Scientist: The target is the bacterial ferric uptake regulation protein, which controls genes involved in iron uptake.

Its sequence is MKVIQNISAELLKADIKPSWQRIKIYEFILNNNIHPTVDTVYKKLVKEIPTLSKTTVYNTLKLFEEHHLIKNVNIEENEIRYDAQNHIHGHFKCTQCGKIFDFDYNYNDLKYSGLDGFILNQTDVITKGICKSCKEKNKFE

The starting design, a 65-residue minibinder, is SMEEERRYYLSLARELLAEVSNEDLKDYIEEIMEILRNTDNPEIFAQAKRYLLALIEFHEREQRQ

This is the structural model for those sequences.
């Protein structure tokens, strides 16, 4: 269960002017660990904000990303998924149900071949396969 | 009733607006007030109420620092 924080204070720390729409969009991402797309956010929130447009959602998520409140998960080819978590972690995509799962890893334990003398500024760990739930469903086919 | 709560929470918002100096927060509080004033949707009203109370709590914590 997540405790409601003062989201306006978080936006101000990131140099983002608070507004009703921005607060609701950020709150949705914080409270739902589903790695939403623009479309997912829009479809959920337009019911509560009838004047909301997909363009507004897109621009708001871009603003949040530019100000480091959220990150692009970098796991989809055709659409962007976002994550508001602030610690280093990996992402797993189930190729059967399409769900994205978070997992912890220690990036200091990663070993590289062929990068001697390189400076590494970013490392993303992405895995794809069959999640536990889908694996159980496959037993009954 | 929602009309009684509307008057009460608008009164709280006016008090908060008078105490806050940040212009962006003032604009946000005024936006919340407009929503409280005009909505007939109980869910939207409840959300505006929760956001206002969170701002009041944040402001009170800042005053103690």
């Amino acid at each position: 269960m997540k405790v409601i924080q003062n989201i306006s204070a978080e936006l101000l720390k990131a140099d983002i002017k608070p507004s009703w729409q921005r607060i609701k969009i950020y709150e949705f991402i914080l409270n739902n660990n589903i790695h939403p797309t623009v479309d997912t956010v829009y479809k959920k929130l337009v019911k509560e904000i009838p004047t909301l447009s997909k363009t507004t959602v897109y621009n708001t998520l871009k603003l949040f990303e530019e100000h480091h409140l959220i990150k692009n998960v970098n796991i989809e080819e055709n659409e962007i998924r976002y994550d508001a978590q602030n610690h280093i972690h990996g992402h797993f995509k189930c190729t059967q149900c399409g769900k994205i799962f978070d997992f912890d890893y220690n990036y200091n334990d990663l070993k590289y071949s062929g990068l001697d003398g390189f400076i590494l500024n970013q490392t993303d760990v992405i895995t794809k396969g069959i999640c536990k739930s889908c694996k159980e469903k496959n037993k009954f086919e | 009733s929602m009309e009684e709560e509307r008057r009460y929470y608008l009164s709280l918002a006016r008090e908060l607006l008078a105490e806050v100096s940040n212009e962006d927060l003032k604009d946000y509080i005024e936006e919340i007030m407009e929503i409280l004033r005009n909505t007939d949707n109980p869910e939207i009203f409840a959300q505006a109420k929760r956001y206002l109370l969170a701002l009041i709590e944040f402001h009170e914590r800042e005053q103690r620092q």

Where does it sit?

Colleague: Its second and third helices cover a site that includes the target's helical residues S8, A9, L12, W20, I23, K24, E27 and E48, and loop residues N6, K17, P18 and S19. All structures and effects on binding here are computed estimates, not measurements.

Scientist: The first trial is Q47F, in binder helix 3. Q47 lies against the target's W20 and hydrogen-bonds to its K24 and E48. What does the substitution do to binding?

Colleague: It is predicted to impair binding severely, and no reliable complex emerges. The ring is probably too bulky for this spot, and it offers nothing polar to the charged neighbors.

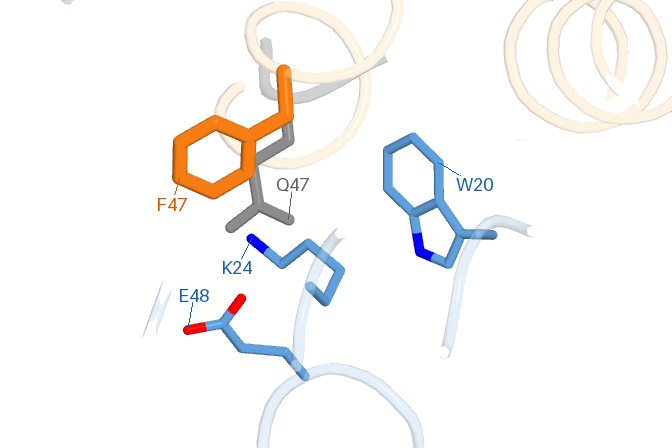
Q47F beside target W20, K24 and E48, with the old side chain gray, the new one orange and target residues blue. The close-ups each come from a single predicted structure, whose polar contacts are dashed; only those that persist from model to model count as bonds in the text.

Scientist: The binder's L55, in the same helix, only grazes target N6 and S8. Does L55Y tighten or loosen the modelled complex?

Colleague: It loosens it, leaving the binder's placement uncertain. Despite the light contact, there may be too little room for tyrosine.

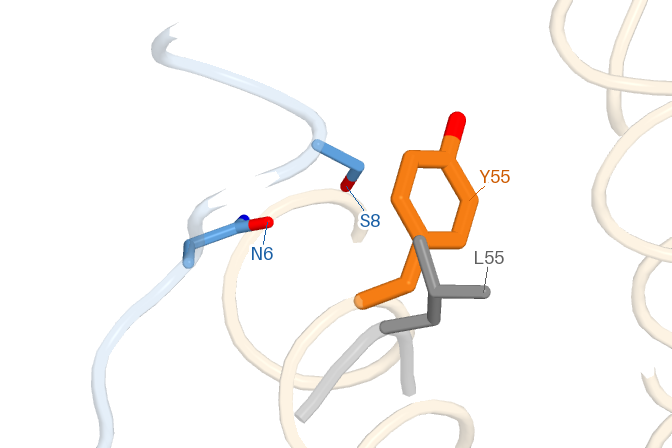
L55Y with target N6 and S8.

Scientist: The binder's E43, early in helix 3, sits near the like-charged target E48. Should E43S go into affinity maturation?

Colleague: It is optional, since predicted binding is about the same. Serine makes no lasting contact with the target, and the repulsion it removes was presumably weak.

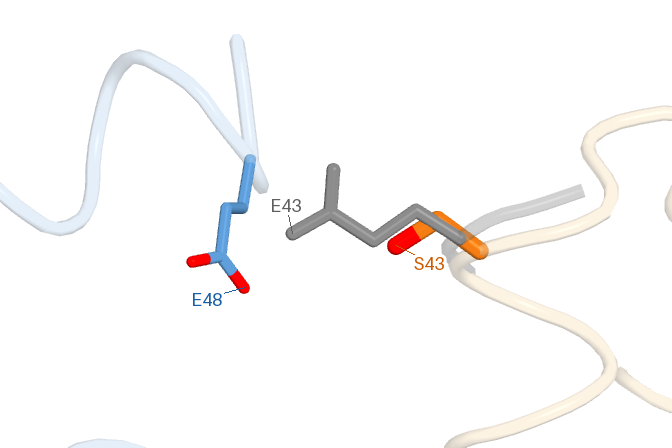
E43S near target E48.

Scientist: Next door, the binder's I44 rests against target E48. How does I44Q affect binding?

Colleague: Predicted binding weakens, and the model cannot dock the binder with confidence. Isoleucine may supply a nonpolar surface that flexible, polar glutamine cannot replace.

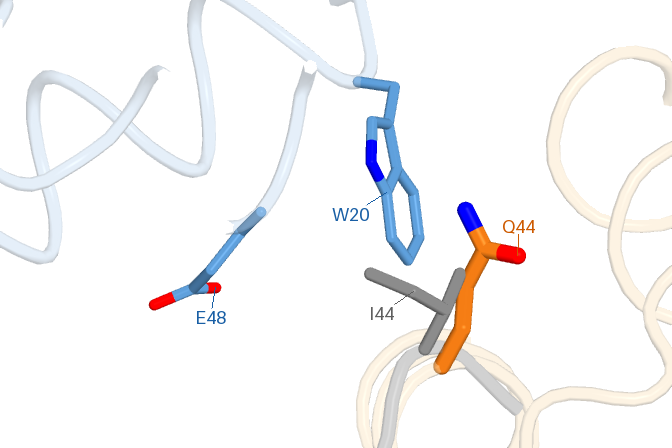
I44Q with target W20 and E48.

Scientist: E43L also removes the binder's charge near target E48, this time with a hydrophobic side chain. Is the complex tighter or looser?

Colleague: Neither; the modelled complex is about as stable. Like serine, leucine finds no steady partner, so this position seems peripheral.

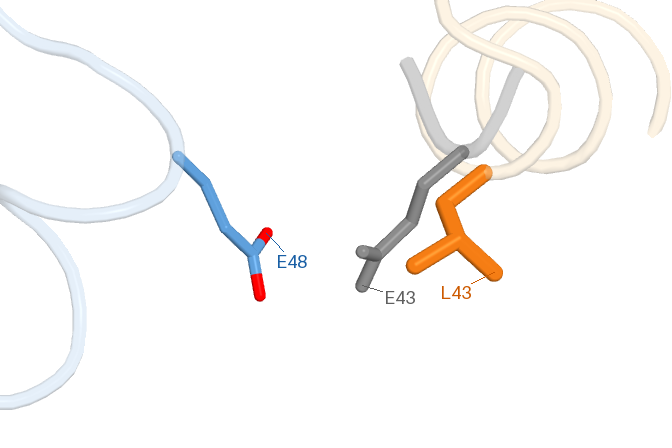
E43L near target E48.

Scientist: In binder helix 2, D27 lies against target K17 and forms a salt bridge with it. Is D27L worth taking into maturation?

Colleague: It is optional, as binding appears unaffected in the prediction. Leucine keeps no stable contact with the target. The lost bridge probably contributes little, as is common for charge pairs exposed to water.

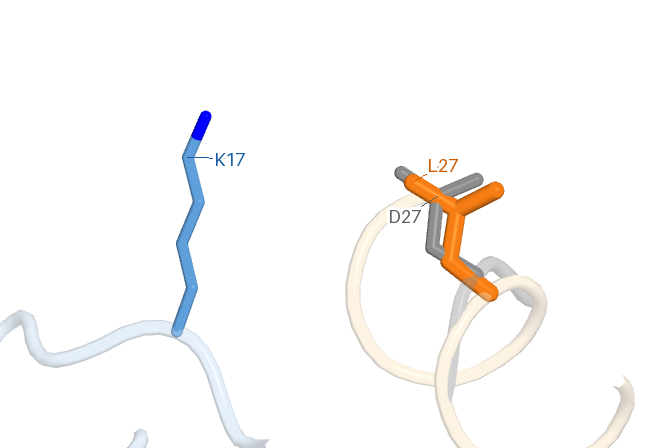
D27L beside target K17.

Scientist: Q47V replaces the binder glutamine that touches target W20 and hydrogen-bonds to K24 and E48. What happens to binding?

Colleague: The prediction is essentially unchanged. Valine keeps the W20 contact and loses the hydrogen bonds, suggesting that those bonds are dispensable and that a small side chain fits where phenylalanine does not.

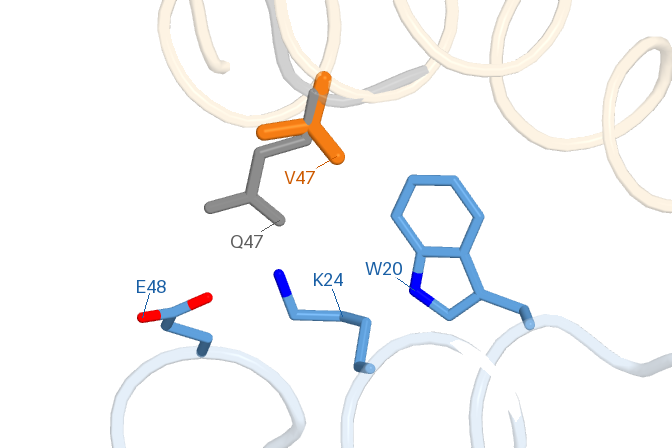
Q47V with target W20, K24 and E48.

Scientist: The binder's E31, in helix 2, nestles against target S19 and W20 and hydrogen-bonds to the W20 backbone. Does E31R tighten or loosen the complex?

Colleague: It loosens the modelled complex greatly, and no convincing arrangement is found. Glutamate can accept a hydrogen bond from a backbone NH. Arginine's side chain is a donor, longer and oppositely charged, so it probably cannot fill that role.

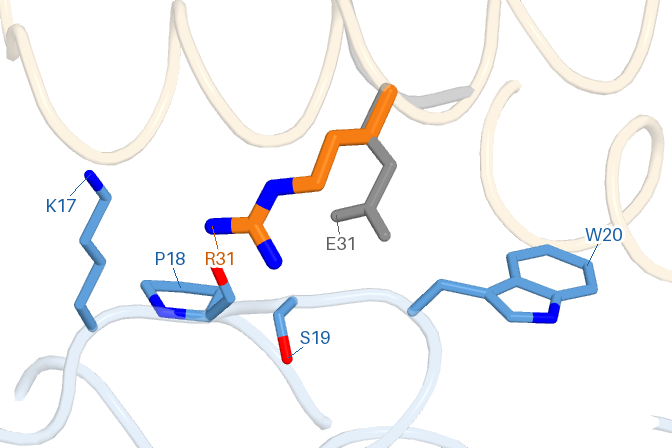
E31R, overlaid on the earlier design's pose, with target K17, P18, S19 and W20.

Scientist: The binder's D24, also in helix 2, touches target K17. Does D24H belong in maturation?

Colleague: It can go in or stay out, since expected binding hardly moves. Histidine still touches K17 and also reaches target L12, but the added contact apparently brings no net gain.

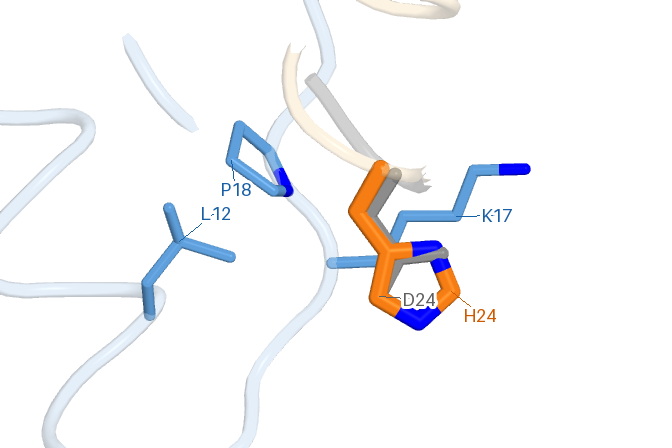
D24H with target L12, K17 and P18.

Scientist: Late in binder helix 3, F58 leans on target N6 and A9. What does F58D do to binding?

Colleague: It is predicted to enhance binding, and this design becomes the incumbent. Aspartate gives up A9 but stays against N6 and hydrogen-bonds to it. A polar partner seems to suit that loop asparagine better than an aromatic ring.

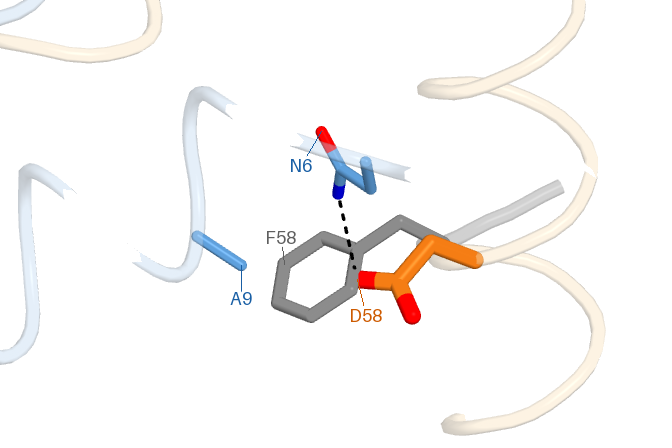
F58D with target N6 and A9.

Scientist: On that incumbent comes Q47D. The binder's glutamine still touches target W20 and hydrogen-bonds to K24 and E48. Tighter or looser?

Colleague: Tighter in the model, so the incumbent now carries F58D and Q47D. Aspartate keeps the W20 contact and forms a salt bridge with K24. That pairing, from a compact side chain, plausibly outweighs the nearby negative charge of E48.

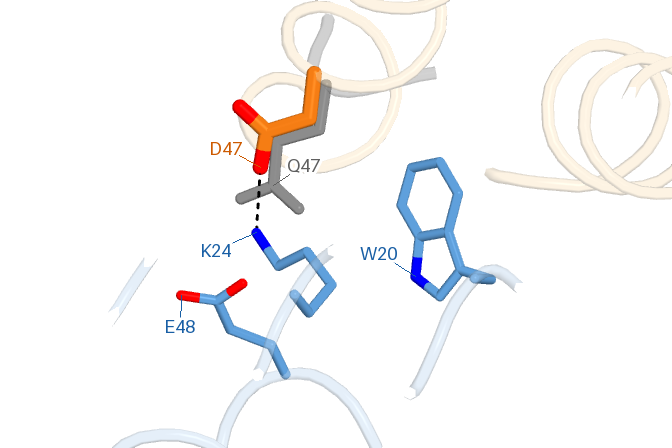
Q47D with target W20, K24 and E48.

Scientist: The binder's D47 now touches target W20 and pairs with K24, close to E48. Should D47E go into maturation?

Colleague: No; it is predicted to undermine binding, so aspartate stays. Glutamate has the same W20 contact, K24 bridge and proximity to E48, so the contacts do not explain the loss. Its extra methylene may fit less well or cost more freedom on binding.

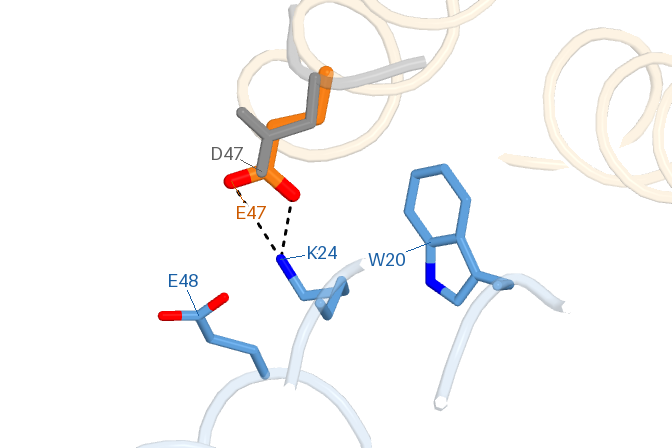
D47E with target W20, K24 and E48.

Scientist: E31L replaces the binder glutamate that sits against target S19 and W20 and bonds to the W20 backbone. What is its effect?

Colleague: A large predicted loss of binding, with no dependable docking. Leucine does not reverse the charge as arginine does, yet it also fares badly. Neither side chain can accept the backbone hydrogen bond, which points to that bond as an anchor.

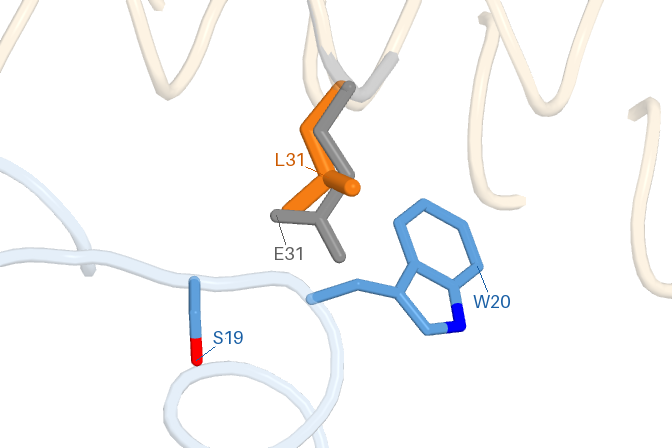
E31L, overlaid on the earlier design's pose, with target S19 and W20.

Scientist: In binder helix 3, A48 sits against target W20. Does A48F tighten or loosen the complex?

Colleague: The modelled complex is much looser, and the binder has no well-defined position. Alanine probably leaves space for the tryptophan that a phenyl ring would fill.

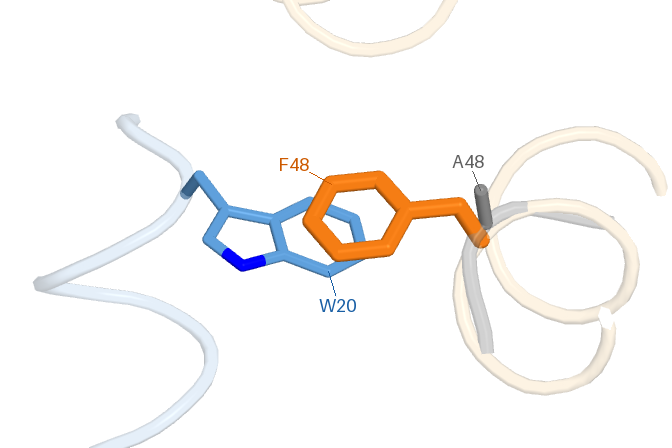
A48F, overlaid on the earlier design's pose, with target W20.

Scientist: A48W puts an indole in place of that same binder methyl against target W20. Should it go into maturation?

Colleague: No; predicted binding drops sharply, again without a trustworthy complex. Both aromatics fit the idea that there is no spare room beside W20.

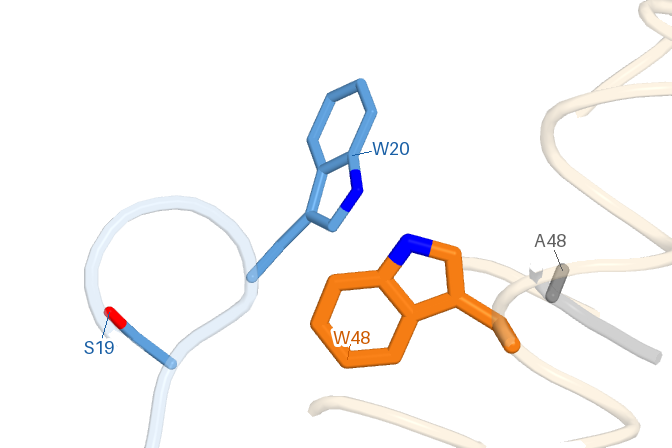
A48W with target S19 and W20.

Scientist: L55I changes the binder leucine that brushes target N6 and S8. What does it do to binding?

Colleague: It enhances predicted binding and joins F58D and Q47D in the incumbent. Isoleucine brushes the same residues just as lightly, so the contacts offer no explanation. It may subtly adjust the binder's own packing without adding tyrosine's bulk.

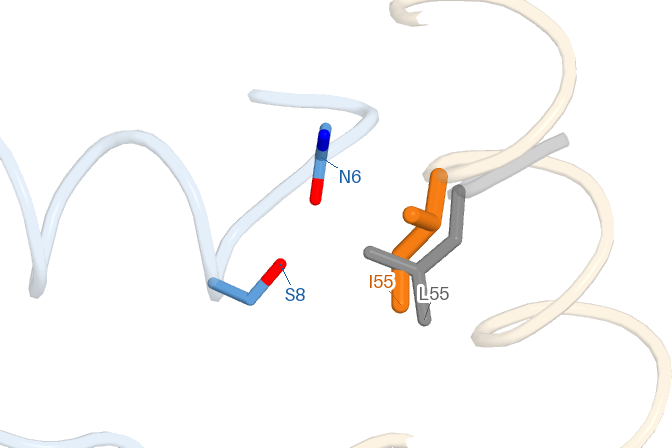
L55I with target N6 and S8.

Scientist: Its neighbor in the binder, A54, rests on target N6. Does A54T tighten or loosen the complex?

Colleague: It loosens the modelled complex, and the incumbent stands. Threonine still touches N6, so no lost contact accounts for this. Its branched side chain may crowd the loop, and it favors a helix less than alanine does.

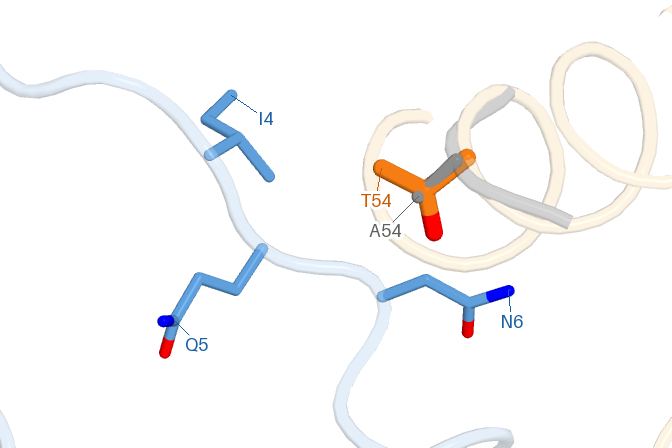
A54T with target I4, Q5 and N6.

Scientist: Which design is best overall?

Colleague: The one carrying Q47D, L55I and F58D. It is predicted to bind far better than the starting design, with a confidently modelled interface.

Its sequence is SMEEERRYYLSLARELLAEVSNEDLKDYIEEIMEILRNTDNPEIFADAKRYLLAIIEDHEREQRQ

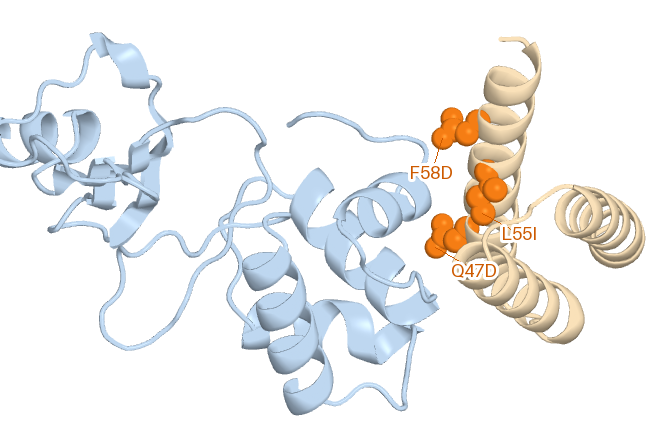
The final complex, with the target pale blue, the binder pale orange and the side chains that differ from the start as orange spheres.

Scientist: So what does this target want from a binder?

Colleague: The predictions favor a close fit around the target's W20. The binder surrounds it with E31, I35, D47, A48 and Y51. Position 31 seems to need an acceptor for the W20 backbone, position 48 a small side chain, and position 47 a short acid paired with target K24.

The binder's Y28 covers target S8, P18, S19 and I23, while its Y51 also lies along I23 and K24 and hydrogen-bonds to target E27. Binder L25 meets target L12, and binder R50 forms a salt bridge with target E27. No trial changes these residues or I35, so their importance is inferred from the structure alone.

Near target N6, the predictions favor a hydrogen-bonding aspartate at binder position 58, alanine at 54 and isoleucine at 55. Binder positions 24, 27 and 43 tolerate the substitutions tried. The changes to avoid, by the same predictions, are aromatic bulk at 47, 48 or 55, a longer acid at 47, glutamine at 44, threonine at 54, and loss of the backbone hydrogen bond made by E31.